A leucine in an exposed β-strand is the most distinctive residue of this site on the bacterial protein ATPase P. The starting 67-residue minibinder paired its fourth strand with the backbone there and surrounded the side chain with hydrophobic residues.

Target sequence: MICIDIPGREELRIDRLALDFNGTIAADGVLAEGVAERIALLSDLVDVIVLTADTYGSASAACEGLPLRLLTFPSDSAGLSKEEIVRSLGGGVCCVGNGYNDIGMFDLAALRIAVLGEEGTCAALLGHADVLVPGPCEALDLLLRPSRLRATLRA

Starting binder: MDEIVVDEGNFRVEYRRFEDDRYFEIEYYNSKGEKRILRVVFSSDDSLERAKDIVRIIADKLVAEFS

Predicted complex (target, then binder):
């Protein structure tokens, strides 16, 4: 669990990290450089969950051996599936995503981080986000570096 | 210390530094008239002028989506 005291806000408690795969932590089925290392570090602090349709098995291959849970769902119901998964997780969830189908899970999250992905970022999602970062490593670094997160969220 | 980068009717952007990072706050009003804040974070390795250009594009997209 990650706990952050933020002046002017209630303490932020993160038990779980929900990561969208394609367009967020990966491009063309390949994890962005530095993501695997950061997931390994974060797994000592929170439960790391990767959410994907994984139609071609590329997420399974990319995440093999990493300390995470890979949860899959049908591609034609991605938004509803992500929302239901996050609702079932319990505790404080940090969600990281980039797409329209991430809005439902963002609305349930304790912390909502949108990523400027190579595939782009949905403008509608930005209205549901707390923070926008230029890449997935920057998103994970916010959780690994409490002073950065505190500075980002300070009123 | 905050610097006002953009102040337009439908949104306002403020800039601040913390350590090696550049923080922008985009304040805007959604379709229900509720004030929202999106925080955008870049490293100091990014050019400030490039970061400002990107943030302006993001703010314009937020307004177009929600106004």

That leucine is L132; all residues numbered above 100, and also R9, belong to the target. The structures and outcomes here were all computed, with no affinity measurements behind them.

The first trial, E65I, gave a poorer predicted binder than the starting design. E65, in the binder's helix, had rested against the target's A123 and A124. The variant could not be placed reliably, so it offered no contacts to explain the loss.

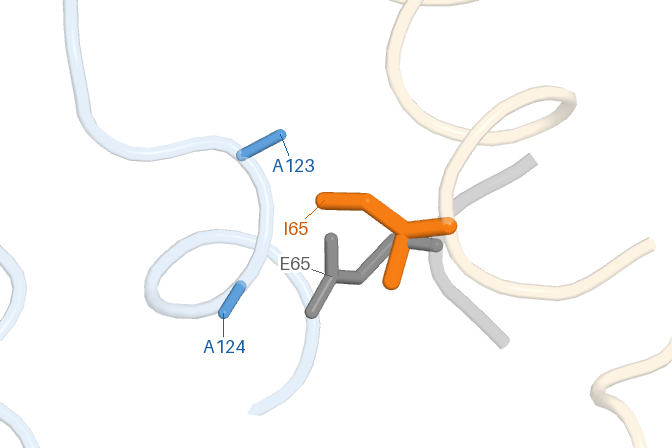
E65I near target A123 and A124, with the old side chain gray, the new one orange and target residues blue. Here and below, any dashes link polar atoms that lie close in one sampled model; the text follows the consensus of the predictions, so the two can differ.

E65W also came out behind in the prediction, again without a dependable pose. Two hydrophobic replacements had now fared worse beside the same alanines, suggesting that this position might be too exposed to reward them.

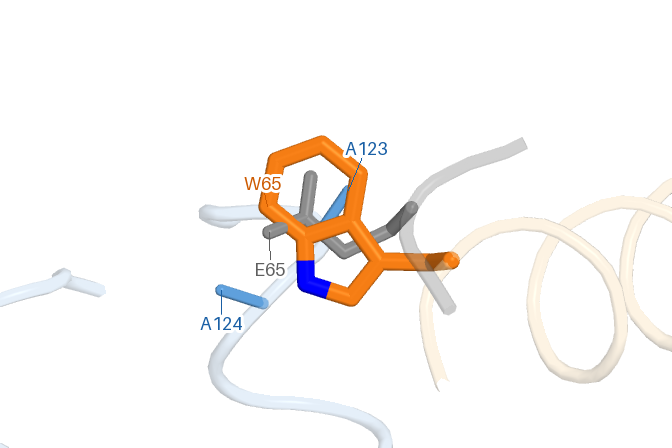
E65W near target A123 and A124.

Together, R16D and L62F were predicted to impair binding severely. R16, on the binder's second strand, had hydrogen-bonded to the A151 backbone, while helical L62 touched L126. Aspartate cannot donate that bond and phenylalanine may have crowded the helix, but the uncertain pose left either possibility open.

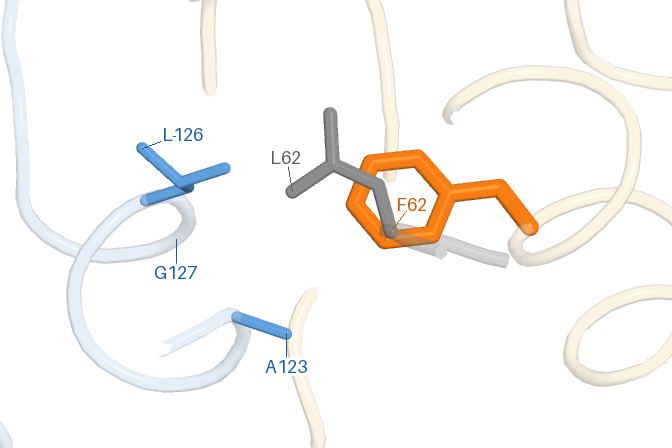
L62F laid onto the earlier pose, with target A123, L126 and G127.

L38R was far inferior by the score. From the fourth strand, L38 had nestled among the target's L126, A129, V131 and L132. No trustworthy pose emerged, but burying a long, charged side chain in that hydrophobic patch would probably be costly.

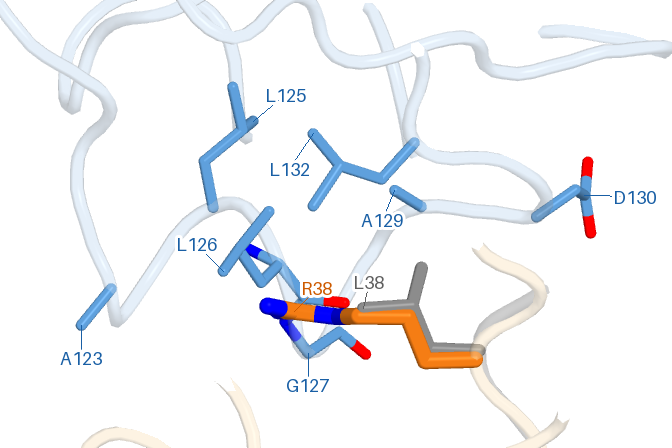
L38R laid onto the earlier pose, with target residues including L126, A129 and L132.

The pair D20G and D21L was predicted to stabilize the complex and became the current lead. At the start of the binder's third strand, D21 had formed a salt bridge with R148; leucine instead lay against L142 and R148. Loop position 20 went from no persistent contact to grazing R148. The binder's E19 also gained a hydrogen bond to S147 and its V41 reached P134, while Y23 lost its packing with A151. Hydrophobic burial may have outweighed the salt bridge, or glycine may have eased the turn; the two were not separated.

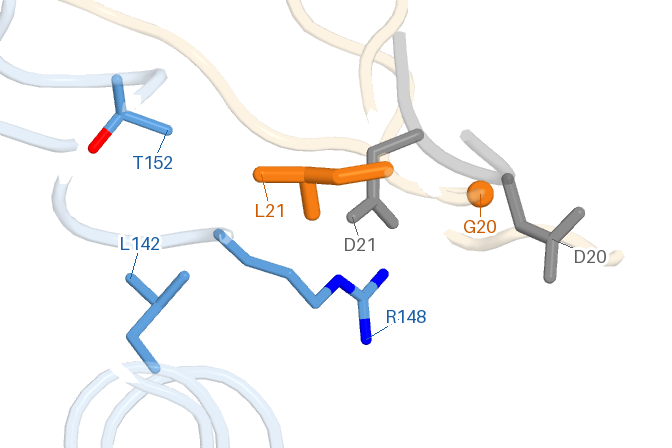
D20G and D21L with target L142, R148 and T152.

Combining Y23R with V41W produced a much poorer predicted binder. Third-strand Y23 had hydrogen-bonded to the A151 backbone and touched T152. V41 had paired with the L132 backbone, its side chain against V133 and P134. Tryptophan may have been too large there, or arginine unsuited to a mostly nonpolar surface, but the complex was too uncertain to say.

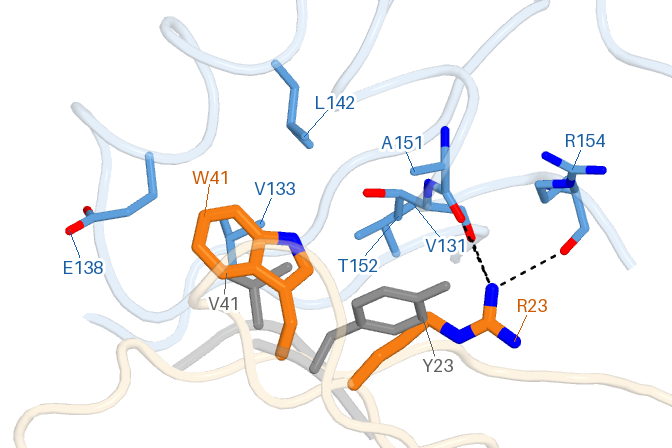
Y23R and V41W with target residues including V133, A151 and T152.

K32R left predicted binding about the same and was not kept. Neither side chain made a lasting contact with the target from this binder loop.

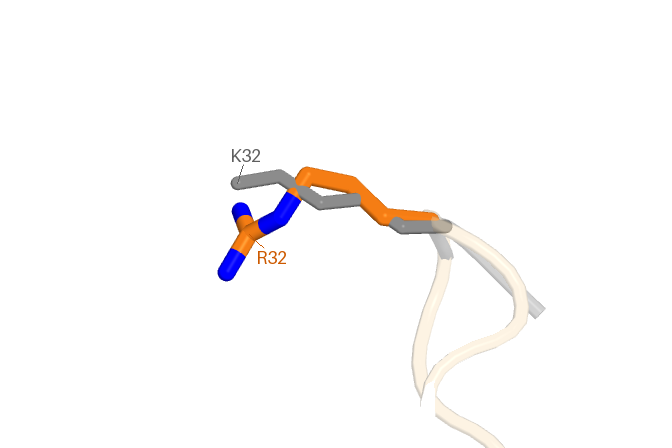
K32R, with no target residue close enough to be drawn.

E65H was level with the current lead by the score, so glutamate stayed. The contact simply moved from A123 to A124. Since histidine was tolerated, polarity seemed more relevant here than negative charge.

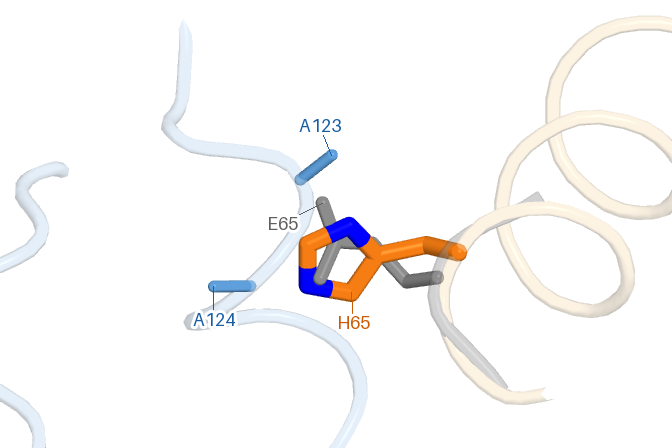
E65H near target A123 and A124.

E19I was predicted to destabilize the complex. The loop glutamate had hydrogen-bonded to S147, whereas isoleucine found no steady partner. Losing that polar contact with nothing in return was the likely cost.

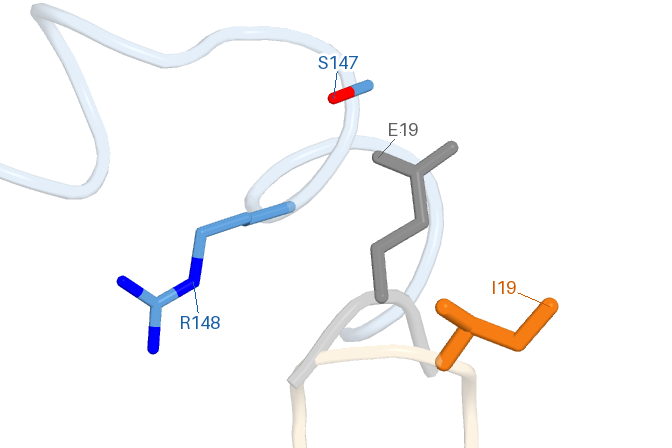
E19I near target S147 and R148.

With F18L and L38V, the design fell far behind in the prediction and had no reliable pose. Second-strand F18 had covered R148 and A151, and L38 had touched A129 and V131. Both mutations shrank a hydrophobic contact residue, and this trial could not apportion the loss.

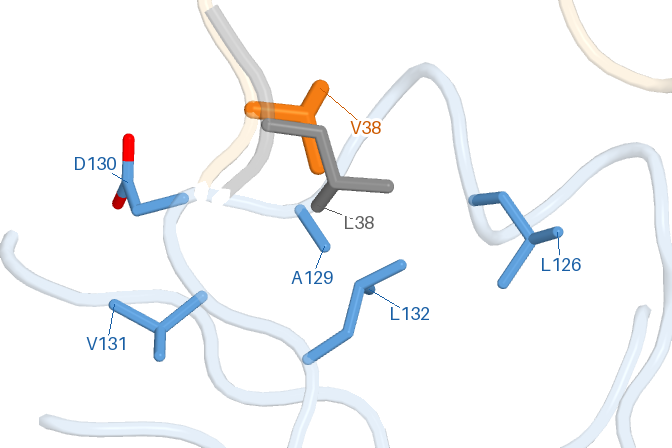
L38V with target L126, A129, D130, V131 and L132.

R16K made no appreciable difference to the prediction and was dropped. In the current lead R16 had no stable target contact, and lysine made none either. The binder's E65 lost its contact with A123 at no evident cost.

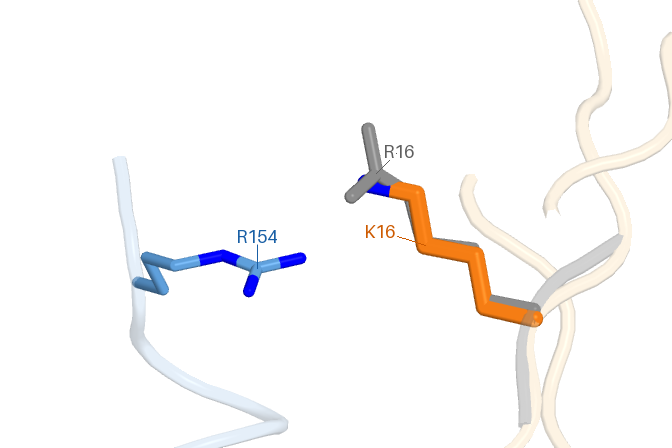
R16K near target R154.

E19T with L21M proved inferior by the score. Threonine gave up the S147 hydrogen bond and only brushed A151. Methionine kept R148 but exchanged L142 for A151 and T152, and binder E65 again left A123. The result echoed E19I, although methionine may have contributed.

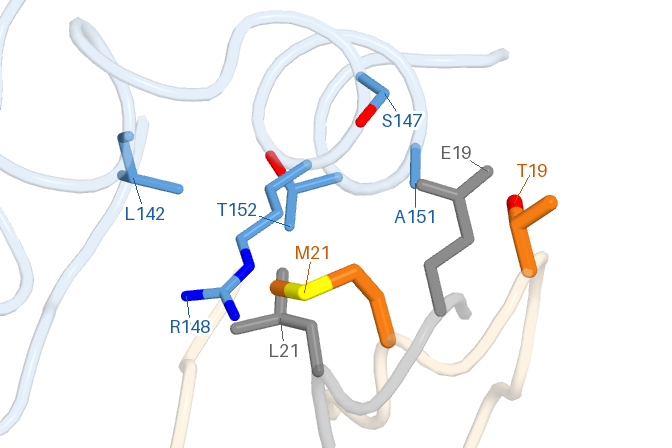
E19T and L21M with target L142, S147, R148, A151 and T152.

Y23L and L62V together made a better predicted binder, which became the current lead. Leucine lay against A151, giving up tyrosine's backbone hydrogen bond and T152 contact, while valine preserved the helix's contact with L126. Elsewhere in the binder, R16 and R39 gained hydrogen bonds to the backbones of A151 and L153 respectively, V41 shifted from V133 and P134 to T152, and E19 lost its S147 bond. Smaller side chains may have let the binder settle into a better fit, though neither mutation was tested alone.

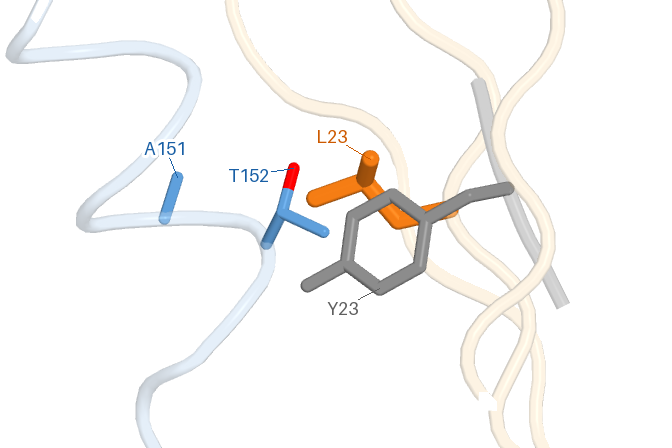
Y23L with target A151 and T152.

On its own, L38V was predicted to impair binding sharply. Leucine had reached L126, A129 and V131; valine touched only L132. The neighboring binder residue R39 lost its hydrogen bonds to the D130 and L153 backbones, and new contacts from binder V41 to V131 and I58 to L116 did not compensate. Leucine's reach apparently both filled the patch and held the strands together, so this mutation could have accounted for the earlier loss with F18L.

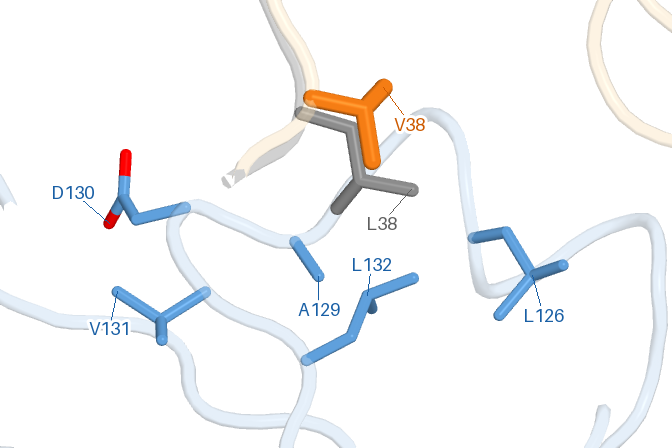
L38V with target L126, A129, D130, V131 and L132.

E25R plus V41I came out even in the prediction and was not adopted. Third-strand E25 had only skimmed T152 and R154, and arginine made no steady contact. Isoleucine retained the L132 backbone pairing and the T152 contact while adding V131, V133 and L142. The broader packing brought no net gain, unless arginine near the positive R154 masked one.

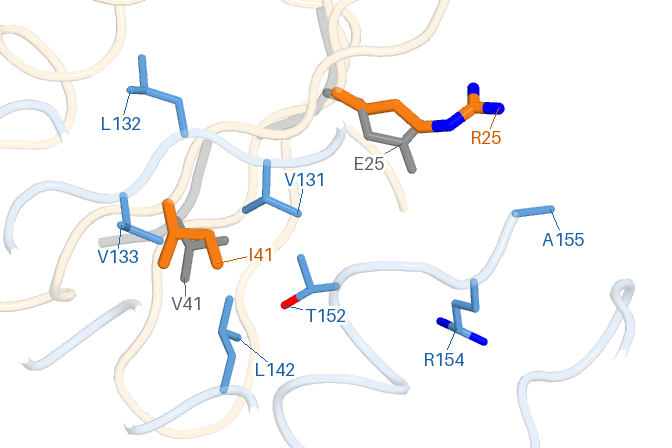
E25R and V41I with target residues including V131, V133, L142, T152 and R154.

Predicted binding was also essentially unchanged by E25P, which was set aside. Proline lost the glutamate's marginal contacts. Binder F18 gained R148, while R16 lost its A151 bond and V41 its T152 contact. Position 25 evidently contributed little to the interface.

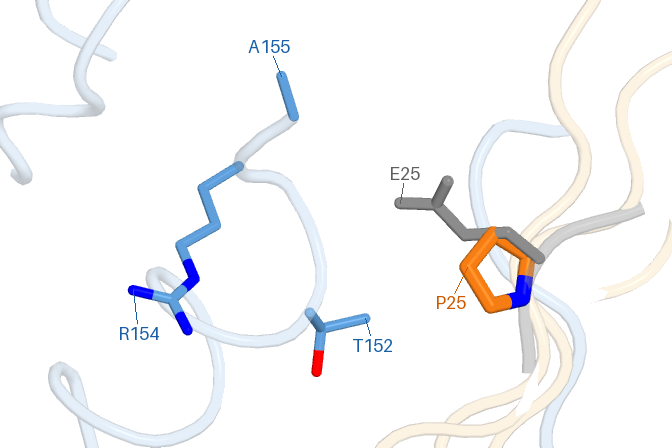
E25P near target T152, R154 and A155.

R39A with E65D neither improved nor impaired predicted binding, and the current lead stood. Alanine kept the fourth strand's backbone bonds to D130 and L132 and touched V131 and T152. It lost arginine's hydrogen bonds to the T152 and L153 backbones, but also removed a positive charge near the target's R9, so those effects may have canceled. Aspartate made only faint contact with A123 and A124; binder F66 lost A124, and V41 gained V133.

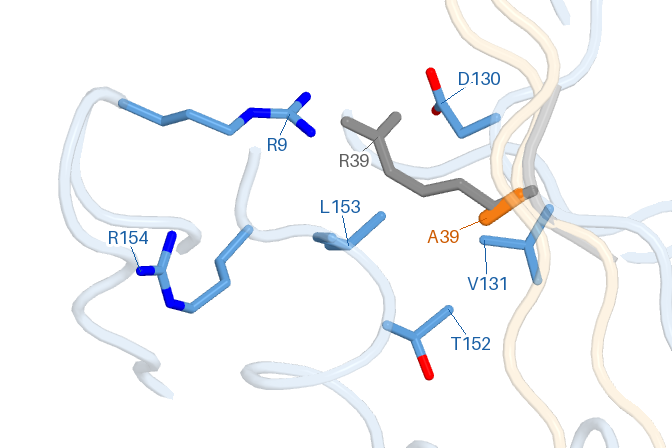
R39A with target R9, D130, V131, T152, L153 and R154.

F18E was predicted to improve binding and was kept. Phenylalanine had lain against S147 and A151; glutamate retained A151 and formed a salt bridge with R154. Binder R16 gained a hydrogen bond to the R154 backbone, and E19 recovered its bond to S147. An acid probably suited this arginine-rich edge of the target and may have eased the repulsion between R16 and R154.

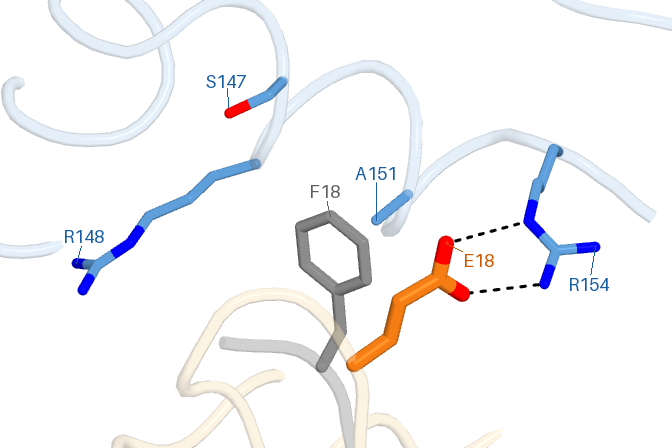
F18E with target S147, R148, A151 and R154.

That last design was the best overall. Carrying F18E, D20G, D21L, Y23L and L62V, it was a far better predicted binder than the start, with a confidently modelled interface.

Final binder: MDEIVVDEGNFRVEYRREEGLRLFEIEYYNSKGEKRILRVVFSSDDSLERAKDIVRIIADKVVAEFS

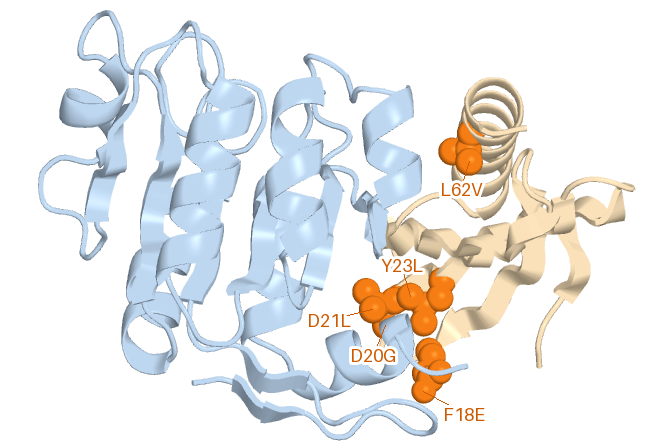
The final complex, with the target pale blue, the binder pale orange and side chains that differ from the start as orange spheres.

For this target, the predictions favor a binder strand that pairs through positions 39 and 41 with the backbone of D130 and L132. Leucine at 38 was the clearest side-chain requirement, filling the patch formed by L126, A129 and V131. Around it, binder V40 and I58 covered L132, F42 met P134 and F66 met A124 and G127, though these four were never varied. Valine or isoleucine suited position 41.

Along the target's C-terminal helix and tail, the predictions favor glutamates at binder positions 18 and 19, facing R154 and S147, with leucines at 21 and 23 against R148, A151 and T152. Those leucines arrived alongside G20 and V62 respectively and share the credit with them. Positions 25 and 32 were permissive, and 65 tolerated polar replacements. The predictions argue against arginine or valine at 38, isoleucine or tryptophan at 65, and replacing E19 with a residue that cannot reach and hydrogen-bond to S147. Large aromatics at 41 and 62 also deserve caution, although each was tried only in combination.